# Designing a minibinder for a DUF2726 protein

The target is a DUF2726 domain-containing protein from Oscillospiraceae.

Target sequence: MEKAYKSKWLFTYNEKAEFKKIKEITDKYGLYVFAKVRLLDLIEPIRNNPKYKTYFYKIQAKHVDFVICSPSLVAKIIIEIDDNSHKQAARQERDQFVNTALKAAGYKTLRYYSIDVPQLEKIIIKTFNIDLATTKQ

Starting binder: NMKEEMLQVLEDLIKMSPGLFKDLYDYLKKNGVKNGEQFKEKFYEFLETDEIDEDQKAMLRKLFEDLLMYVPLEELYRFFMETMEKLQ

Here is the predicted structure of the unmutated complex.
């Protein structure tokens, strides 16, 4: 076990850059951003679903890139960053299934190649019911 | 019973993720797999290719290993190949 492990960077350069864009917005409004969150930390298959095990296997190894939470740590927005335009059909099917599952569970899901900061800020303001009149003072 | 339940889970996953399981099936055929032991060997080789990402690899590994707790290897091989042939 000794010297069997070494540290690694948590983020690639691109992930770090996109995280900082989100953090600038969330800091402004007193919200939280988390990265590399397990999908099973956000959703679970409905217990009495006859396909419960099937849906578990479908999502059990998946993470989402970013999660935006309220000040009380209630997750509401999921953000995925695409890094390649040449997706295989299997990845596209998995991404569509995960997106559908997250939306069914009540999350707002967003997908970017590069975060559009003004657009994301508007979505955040609306989703978290931020009162801009009080933030000017 | 658990064997029948797990085989139904496999069939459902094949229908939900046809691209992934077709890639596995094509790899097995390209490599001339004809029995359960060859299936197991080539399955693990497939997981080490660059054609699948890490969460797909993790899902397939977990699923395969859980299936083998309840389904004999030769039977699992035959079921997978027959299911894929039926869906062609």
């Amino acid at each position: 076990m000794e010297k069997a492990y070494k540290s690694k960077w948590l983020f690639t350069y691109n992930e770090k850059a996109e995280f900082k864009k989100i953090k600038e917005i969330t800091d402004k409004y007193g919200l939280y951003v988390f990265a590399k969150v397990r999908l099973l930390d956000l959703i679970e298959p409905i217990r009495n679903n006859p396909k419960y095990k099937t849906y578990f296997y479908k999502i059990q190894a998946k993470h989402v890139d970013f999660v935006i939470c309220s000040p009380s740590l209630v997750a509401k927005i999921i953000i995925e960053i695409d890094d390649n335009s040449h997706k295989q059909a299997a990845r596209q099917e998995r991404d569509q299934f995960v997106n559908t599952a997250l939306k069914a569970a009540g999350y707002k899901t967003l997908r970017y190649y590069s975060i559009d900061v003004p657009q994301l800020e508007k979505i955040i303001i609306k989703t978290f019911n931020i009162d801009l009149a009080t933030t000017k003072q | 019973n658990m064997k029948e339940e797990m085989l139904q889970v496999l069939e459902d996953l094949i229908k939900m993720s046809p691209g992934l399981f077709k890639d596995l099936y094509d790899y097995l055929k390209k490599n001339g797999v004809k029995n359960g032991e060859q299936f197991k060997e080539k399955f693990y080789e497939f997981l080490e290719t660059d054609e699948i990402d890490e969460d797909q690899k993790a899902m397939l590994r977990k699923l395969f290993e859980d299936l083998l707790m309840y389904v004999p290897l030769e039977e699992l091989y035959r079921f997978f190949m027959e299911t894929m042939e039926k869906l062609q």

All structures and binding changes here are computed predictions, not measurements.

## Variant 1

Q: Binder Gln56 and Ala58, in helix 4, only graze the target, the first at Ala90 and Arg91, the second at Gln60 and Ala61. What happens to predicted affinity with p.Gln56Asp and p.Ala58Gly?

A: It rises, and this variant becomes the running best. Asp56 forms a salt bridge with target Arg94, and the Gly58 backbone hydrogen-bonds to target Gln60. The new charge pair is a plausible cause, though neither edit is tested alone.

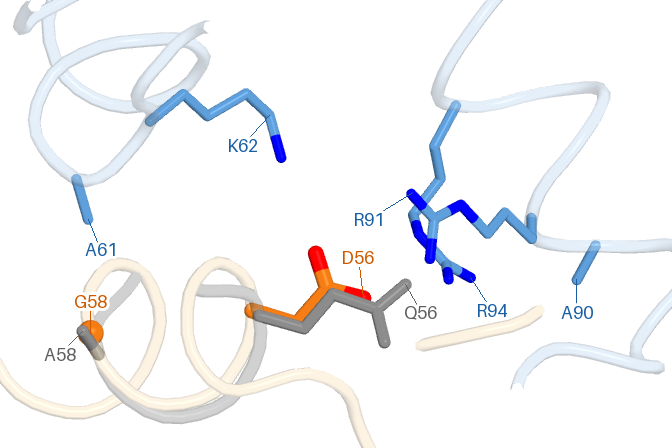
Edits p.Gln56Asp and p.Ala58Gly near target Ala61, Ala90, Arg91 and Arg94, with old side chains gray, new ones orange and target residues blue. Throughout, dashed lines are the polar contacts of just the one model drawn; only those that persist from model to model count as bonds in the text.

## Variant 2

Q: Binder Leu13, in helix 1, rests against target Thr54, Tyr57 and Lys58, while binder Lys62, in helix 4, lies against target Tyr57 and Gln60. Good or bad for predicted binding: p.Leu13Ala with p.Lys62Gln?

A: Bad, so both are discarded. Gln62 keeps the same target partners, but Ala13 only brushes target Thr54. Losing leucine's nonpolar bulk probably leaves this patch poorly covered.

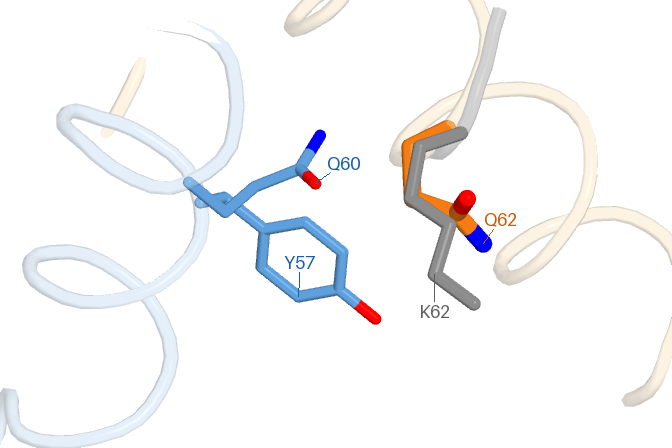
Edit p.Lys62Gln beside target Tyr57 and Gln60.

## Variant 3

Q: In binder helix 4, Asp55 touches target Lys62 and Asp56 pairs with target Arg94. Up, down, or flat: predicted binding after p.Asp55Tyr and p.Asp56Tyr?

A: Down, and the aspartates stay. Tyr55 lies against target Lys58, Lys62 and Arg94, and the tyrosines hydrogen-bond to the target backbone at Lys58 and Ala90, respectively. These gains apparently cannot make up for the lost salt bridge from position 56.

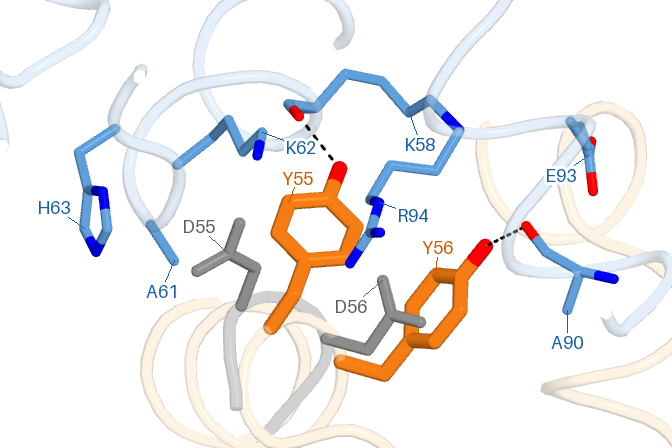
Edits p.Asp55Tyr and p.Asp56Tyr among target Lys58, Lys62, Ala90 and Arg94.

## Variant 4

Q: Binder Asp12, in helix 1, touches target Thr54, and binder Asp55 touches target Lys62. Do p.Asp12Glu and p.Asp55Glu weaken the modelled interaction?

A: No, it tightens, and both edits are kept. Glu12 reaches target Lys51 and hydrogen-bonds to target Thr54. Glu55 meets target Ala61 and Lys62 and hydrogen-bonds to the backbone of target His63. An extra methylene gives each acid more reach, which may help at either position or both.

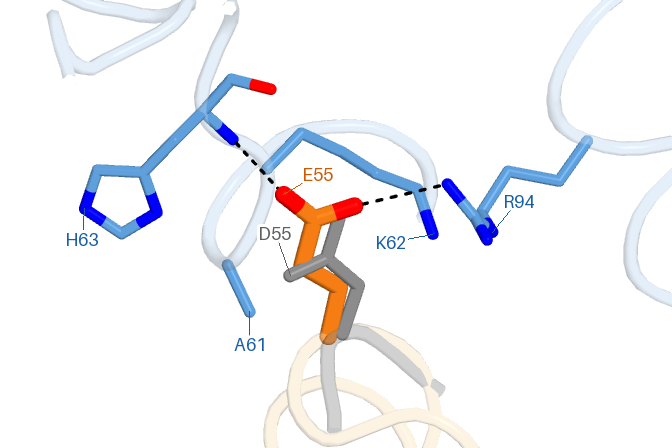
Edit p.Asp55Glu near target Ala61, Lys62, His63 and Arg94.

## Variant 5

Q: Consider p.Gly19Ala in binder helix 2, where the glycine makes only glancing contact with target Ala90. Does it raise, lower, or preserve predicted binding?

A: It raises it, and Ala19 joins the running best. The alanine nestles against target Ala89, Ala90 and Glu93, with a backbone hydrogen bond to Glu93, and binder Leu20 now meets target Ala90. The methyl group likely fills a small gap and may also steady the helix.

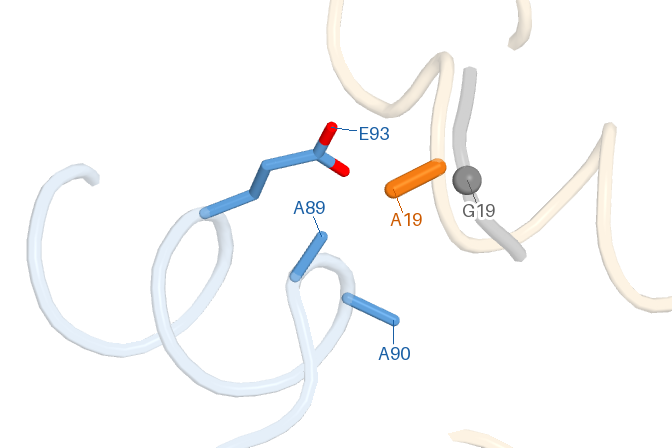
Edit p.Gly19Ala facing target Ala89, Ala90 and Glu93.

## Variant 6

Q: Binder Glu51, in a loop, skims target Gln88. Should the p.Glu51Leu variant be considered a predicted downgrade from the running best?

A: No, essentially a lateral move, and it is not adopted. Leu51 is just as marginal to target Gln88. Binder Glu55 shifts from target Ala61 and His63 toward Arg94, without evident cost. Position 51 seems too peripheral for its charge to matter.

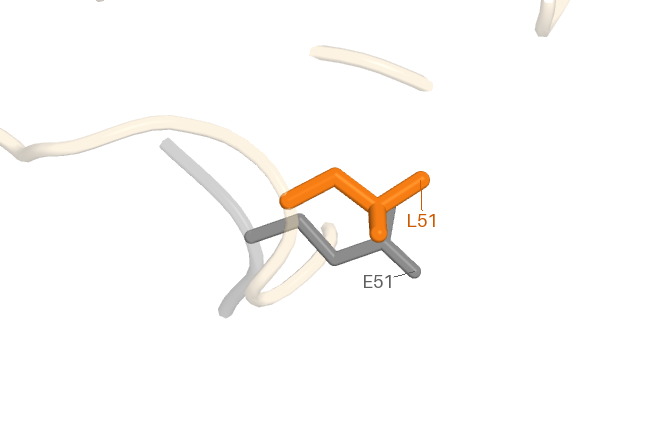
Edit p.Glu51Leu, with no target residue near enough to draw.

## Variant 7

Q: The backbone of binder Gly58 hydrogen-bonds to target Gln60. What happens to predicted affinity when p.Gly58Leu is introduced?

A: It holds steady, and Gly58 stays. Leu58 leans on target Ala61, but the hydrogen bond disappears and binder Met59 and Lys62 lose contacts. Gains and losses may cancel. Glycine looks dispensable here, which points toward Asp56 as the useful edit in variant 1.

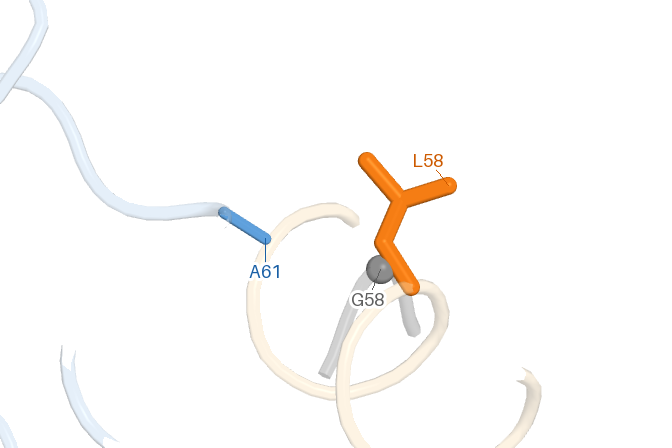
Edit p.Gly58Leu beside target Ala61.

## Variant 8

Q: Binder Glu55 touches target Ala61 and Lys62, hydrogen-bonds to the target's His63 backbone and forms a salt bridge with its Arg94. Good or bad for predicted binding: p.Glu55Tyr?

A: Neither good nor bad, so Glu55 remains. Tyr55 lies against target Lys62, His63 and Arg94, and its ring may compensate for the lost polar bonds. This tolerance suggests that variant 3 suffers mainly from replacing binder Asp56.

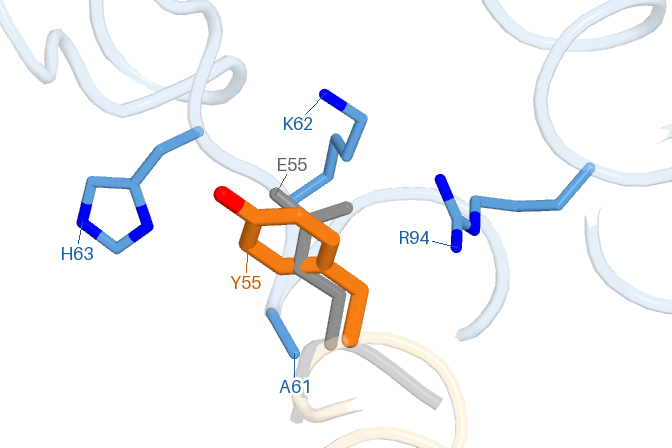
Edit p.Glu55Tyr among target Ala61, Lys62, His63 and Arg94.

## Variant 9

Q: Binder Glu55 still spans target Ala61, Lys62, His63 and Arg94. Up, down, or flat: predicted binding after p.Glu55Asp?

A: Flat, and the running best is unchanged. Asp55 gives up the bond to target His63 but forms salt bridges with target Lys62 and Arg94. Either acid seems to serve, making binder Glu12 the likelier source of the gain in variant 4.

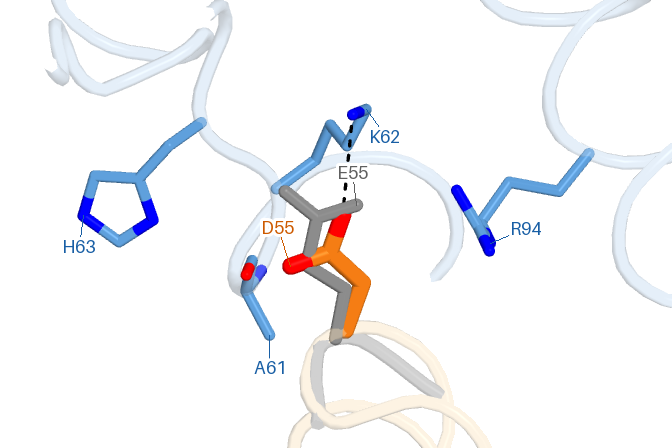
Edit p.Glu55Asp near target Ala61, Lys62, His63 and Arg94.

## Variant 10

Q: Binder Glu51 skims target Gln88. In binder helix 4, Met59, Lys62 and Leu63 all touch target Tyr57, with Met59 also meeting target Lys58 and binder Lys62 meeting target Gln60. Do p.Glu51Leu, p.Met59Glu, p.Lys62Val and p.Leu63Phe together weaken the modelled interaction?

A: No, it tightens, and all four are carried forward. Glu59 forms salt bridges with target Lys58 and Lys62, Val62 sits against target Gln60, and Phe63 meets target Tyr57. Leu51 remains peripheral and makes little difference alone in variant 6. Adding an acid and removing a lysine probably suits this positively charged surface, and aromatic packing may help, but the contributions cannot be separated.

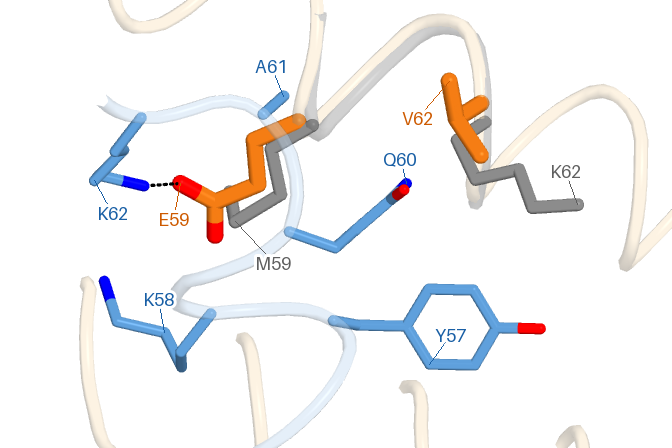
Edits p.Met59Glu and p.Lys62Val facing target Tyr57, Lys58, Gln60 and Lys62.

## Variant 11

Q: Consider p.Glu12Leu with p.Phe63Met. Binder Glu12 touches target Lys51 and hydrogen-bonds to target Thr54, while binder Phe63 rests on target Tyr57. Does the pair raise, lower, or preserve predicted binding?

A: It lowers it, and neither edit is kept. Leu12 still touches target Thr54 but cannot hydrogen-bond through its side chain, and it loses target Lys51. Met63 hardly reaches target Tyr57. Either the missing polar contact or the looser packing could be responsible.

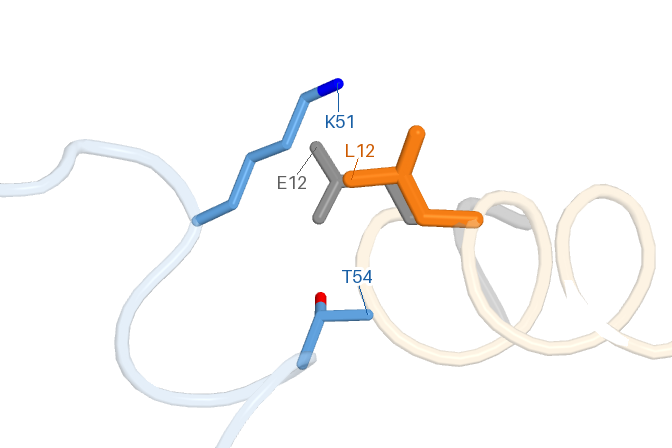
Edit p.Glu12Leu near target Lys51 and Thr54.

## Variant 12

Q: Binder Met69, in helix 4, has no lasting contact with the target. Should the p.Met69Lys variant count as a predicted downgrade?

A: No, it is about level, and Met69 stays. Lys69 does not engage the target either, so its charge presumably sits too far away to matter.

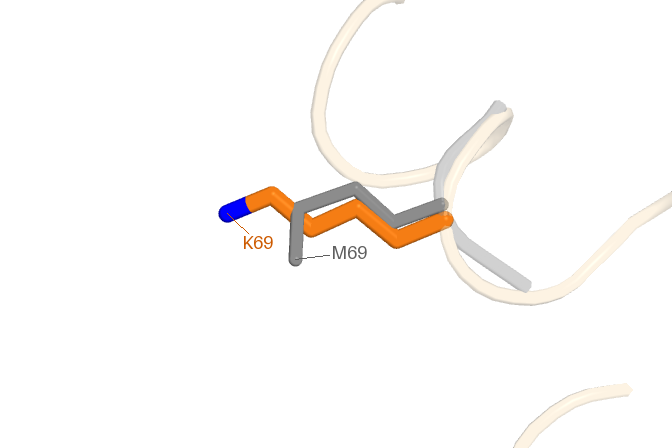
Edit p.Met69Lys, with no target residue in drawing range.

## Variant 13

Q: In binder helix 1, Val9 touches target Thr54, and Glu12 contacts target Lys51 and Thr54. Binder Asp53, in a loop, pairs with target Arg91 and Arg94, and binder Asp56 with that same Arg94. What happens to predicted affinity with p.Val9Trp, p.Glu12Gln, p.Asp53Gln and p.Asp56Gln?

A: It falls sharply, and the variant is dropped. The binder can no longer be placed reliably, so its new contacts are unknown. Neutralizing three acids probably removes much of the attraction to this basic surface, and tryptophan may be too bulky for valine's place. No single edit can be blamed.

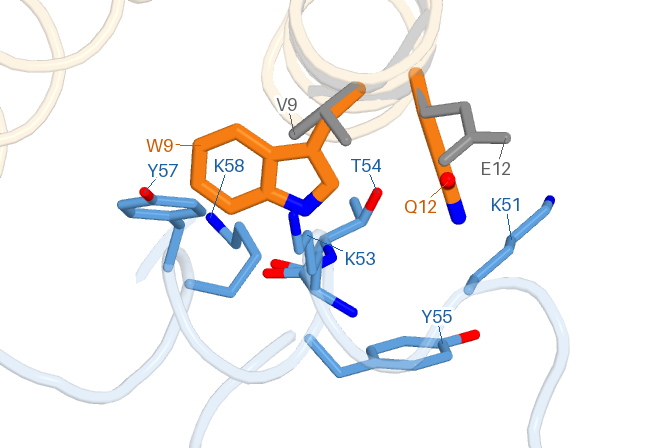
Edits p.Val9Trp and p.Glu12Gln, overlaid on the earlier design's pose, near target Lys51, Lys53, Thr54 and Tyr57.

## Variant 14

Q: Binder Leu28, in helix 2, makes no persistent target contact. Good or bad for predicted binding: p.Leu28Ala?

A: Neither, and Leu28 is retained. Ala28 is also clear of the target, which probably explains the indifference. Any cost to the binder's own stability is a separate question.

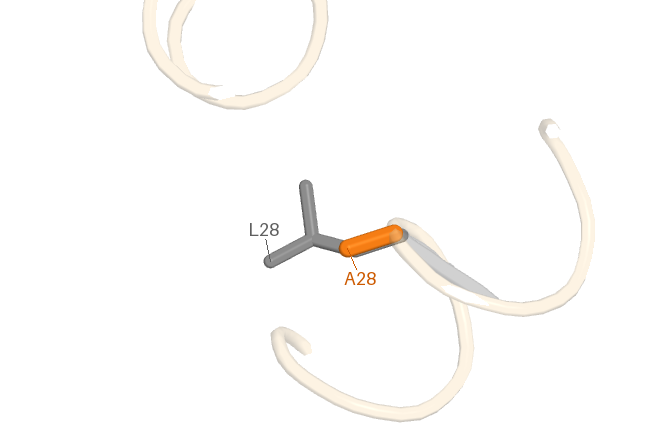
Edit p.Leu28Ala, with no target residue close enough to show.

## Variant 15

Q: Binder Glu12 contacts target Lys51 and Thr54, and binder Ala19 sits against target Ala89 and Ala90. Binder Glu59 pairs with target Lys58 and Lys62, and binder Val62 touches target Gln60. Up, down, or flat: predicted binding after p.Glu12Asp, p.Ala19Ile, p.Glu59Met and p.Val62Ser?

A: Down, so none is adopted. Asp12 loses target Lys51 and the hydrogen bond to target Thr54, while Met59 forfeits the salt bridges. Ile19 keeps alanine's contacts, although binder Leu20 loses its backbone bond to target Glu93. Ser62 hydrogen-bonds to target Gln60. The reversions at 12 and 59 are the likeliest causes, since each undoes part of an earlier improved variant.

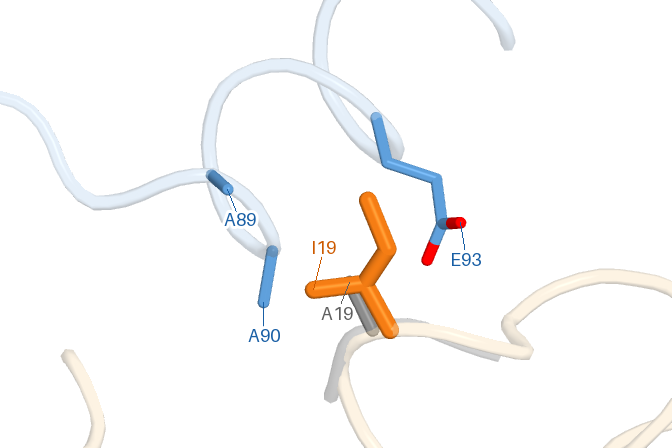
Edit p.Ala19Ile facing target Ala89, Ala90 and Glu93.

## Variant 16

Q: Binder Glu48, in helix 3, and Glu54, in helix 4, have no regular target partners. Do p.Glu48Lys and p.Glu54Asp weaken the modelled interaction?

A: No, it is essentially unaffected, and the running best stands. Neither new residue engages the target, suggesting that charge matters chiefly where it faces a partner.

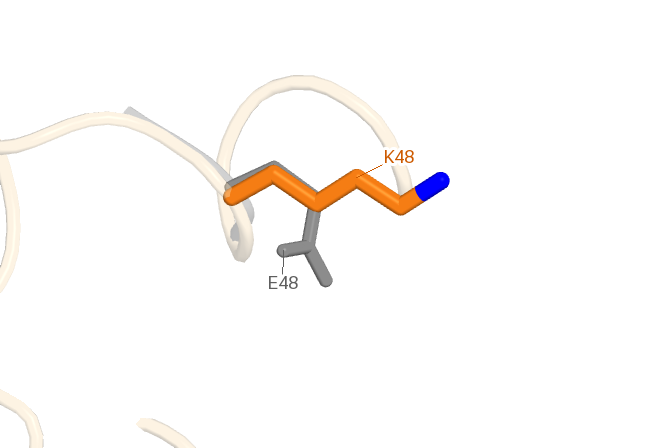
Edit p.Glu48Lys, with no target residue near enough to appear.

## What this target wants from a binder

The overall best is variant 10, with a confidently modelled interface and far better predicted binding than the start. It carries p.Asp12Glu, p.Gly19Ala, p.Glu51Leu, p.Asp55Glu, p.Gln56Asp, p.Ala58Gly, p.Met59Glu, p.Lys62Val and p.Leu63Phe.

Final binder: NMKEEMLQVLEELIKMSPALFKDLYDYLKKNGVKNGEQFKEKFYEFLETDLIDEEDKGELRVFFEDLLMYVPLEELYRFFMETMEKLQ

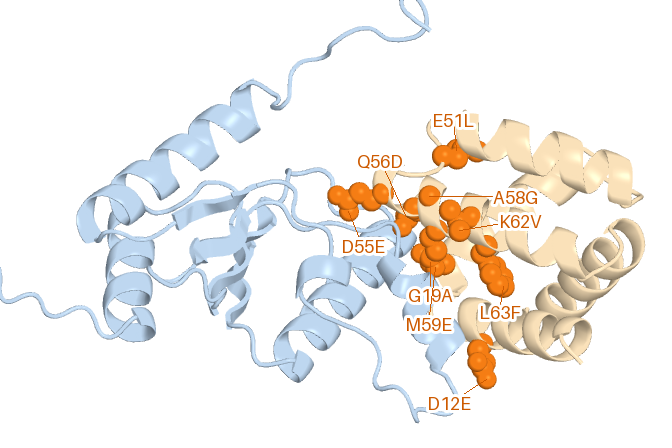
The whole final complex, with the target pale blue, the binder pale orange and side chains that differ from the start as orange spheres.

The predictions favor acids placed opposite the target's lysines and arginines: binder Asp53 and Asp56 at the target's Arg91–Arg94 patch, and binder Glu59 between target Lys58 and Lys62. At binder position 12, they favor a glutamate long enough to reach target Lys51 and hydrogen-bond to target Thr54.

They also favor nonpolar cover for target Thr54, Tyr57 and Lys58, supplied by binder Leu13 and, at Tyr57, by binder Phe63. At binder position 19, alanine suits target Ala89 and Ala90 better than glycine does, the only gain traced to a single edit. Binder Glu5 pairing with target Lys53, and binder Asp66 hydrogen-bonding to target Tyr57, persist from the start but are untested.

Binder position 55 accepts glutamate, aspartate or tyrosine, and the substitutions tried at 28, 48, 51, 54, 58 and 69 appear to matter little. The changes to avoid, judging from combined edits, are neutralizing the binder's acids at 12, 53, 56 and 59, shortening Glu12, shrinking Leu13, giving up the ring at 63 and perhaps crowding position 9.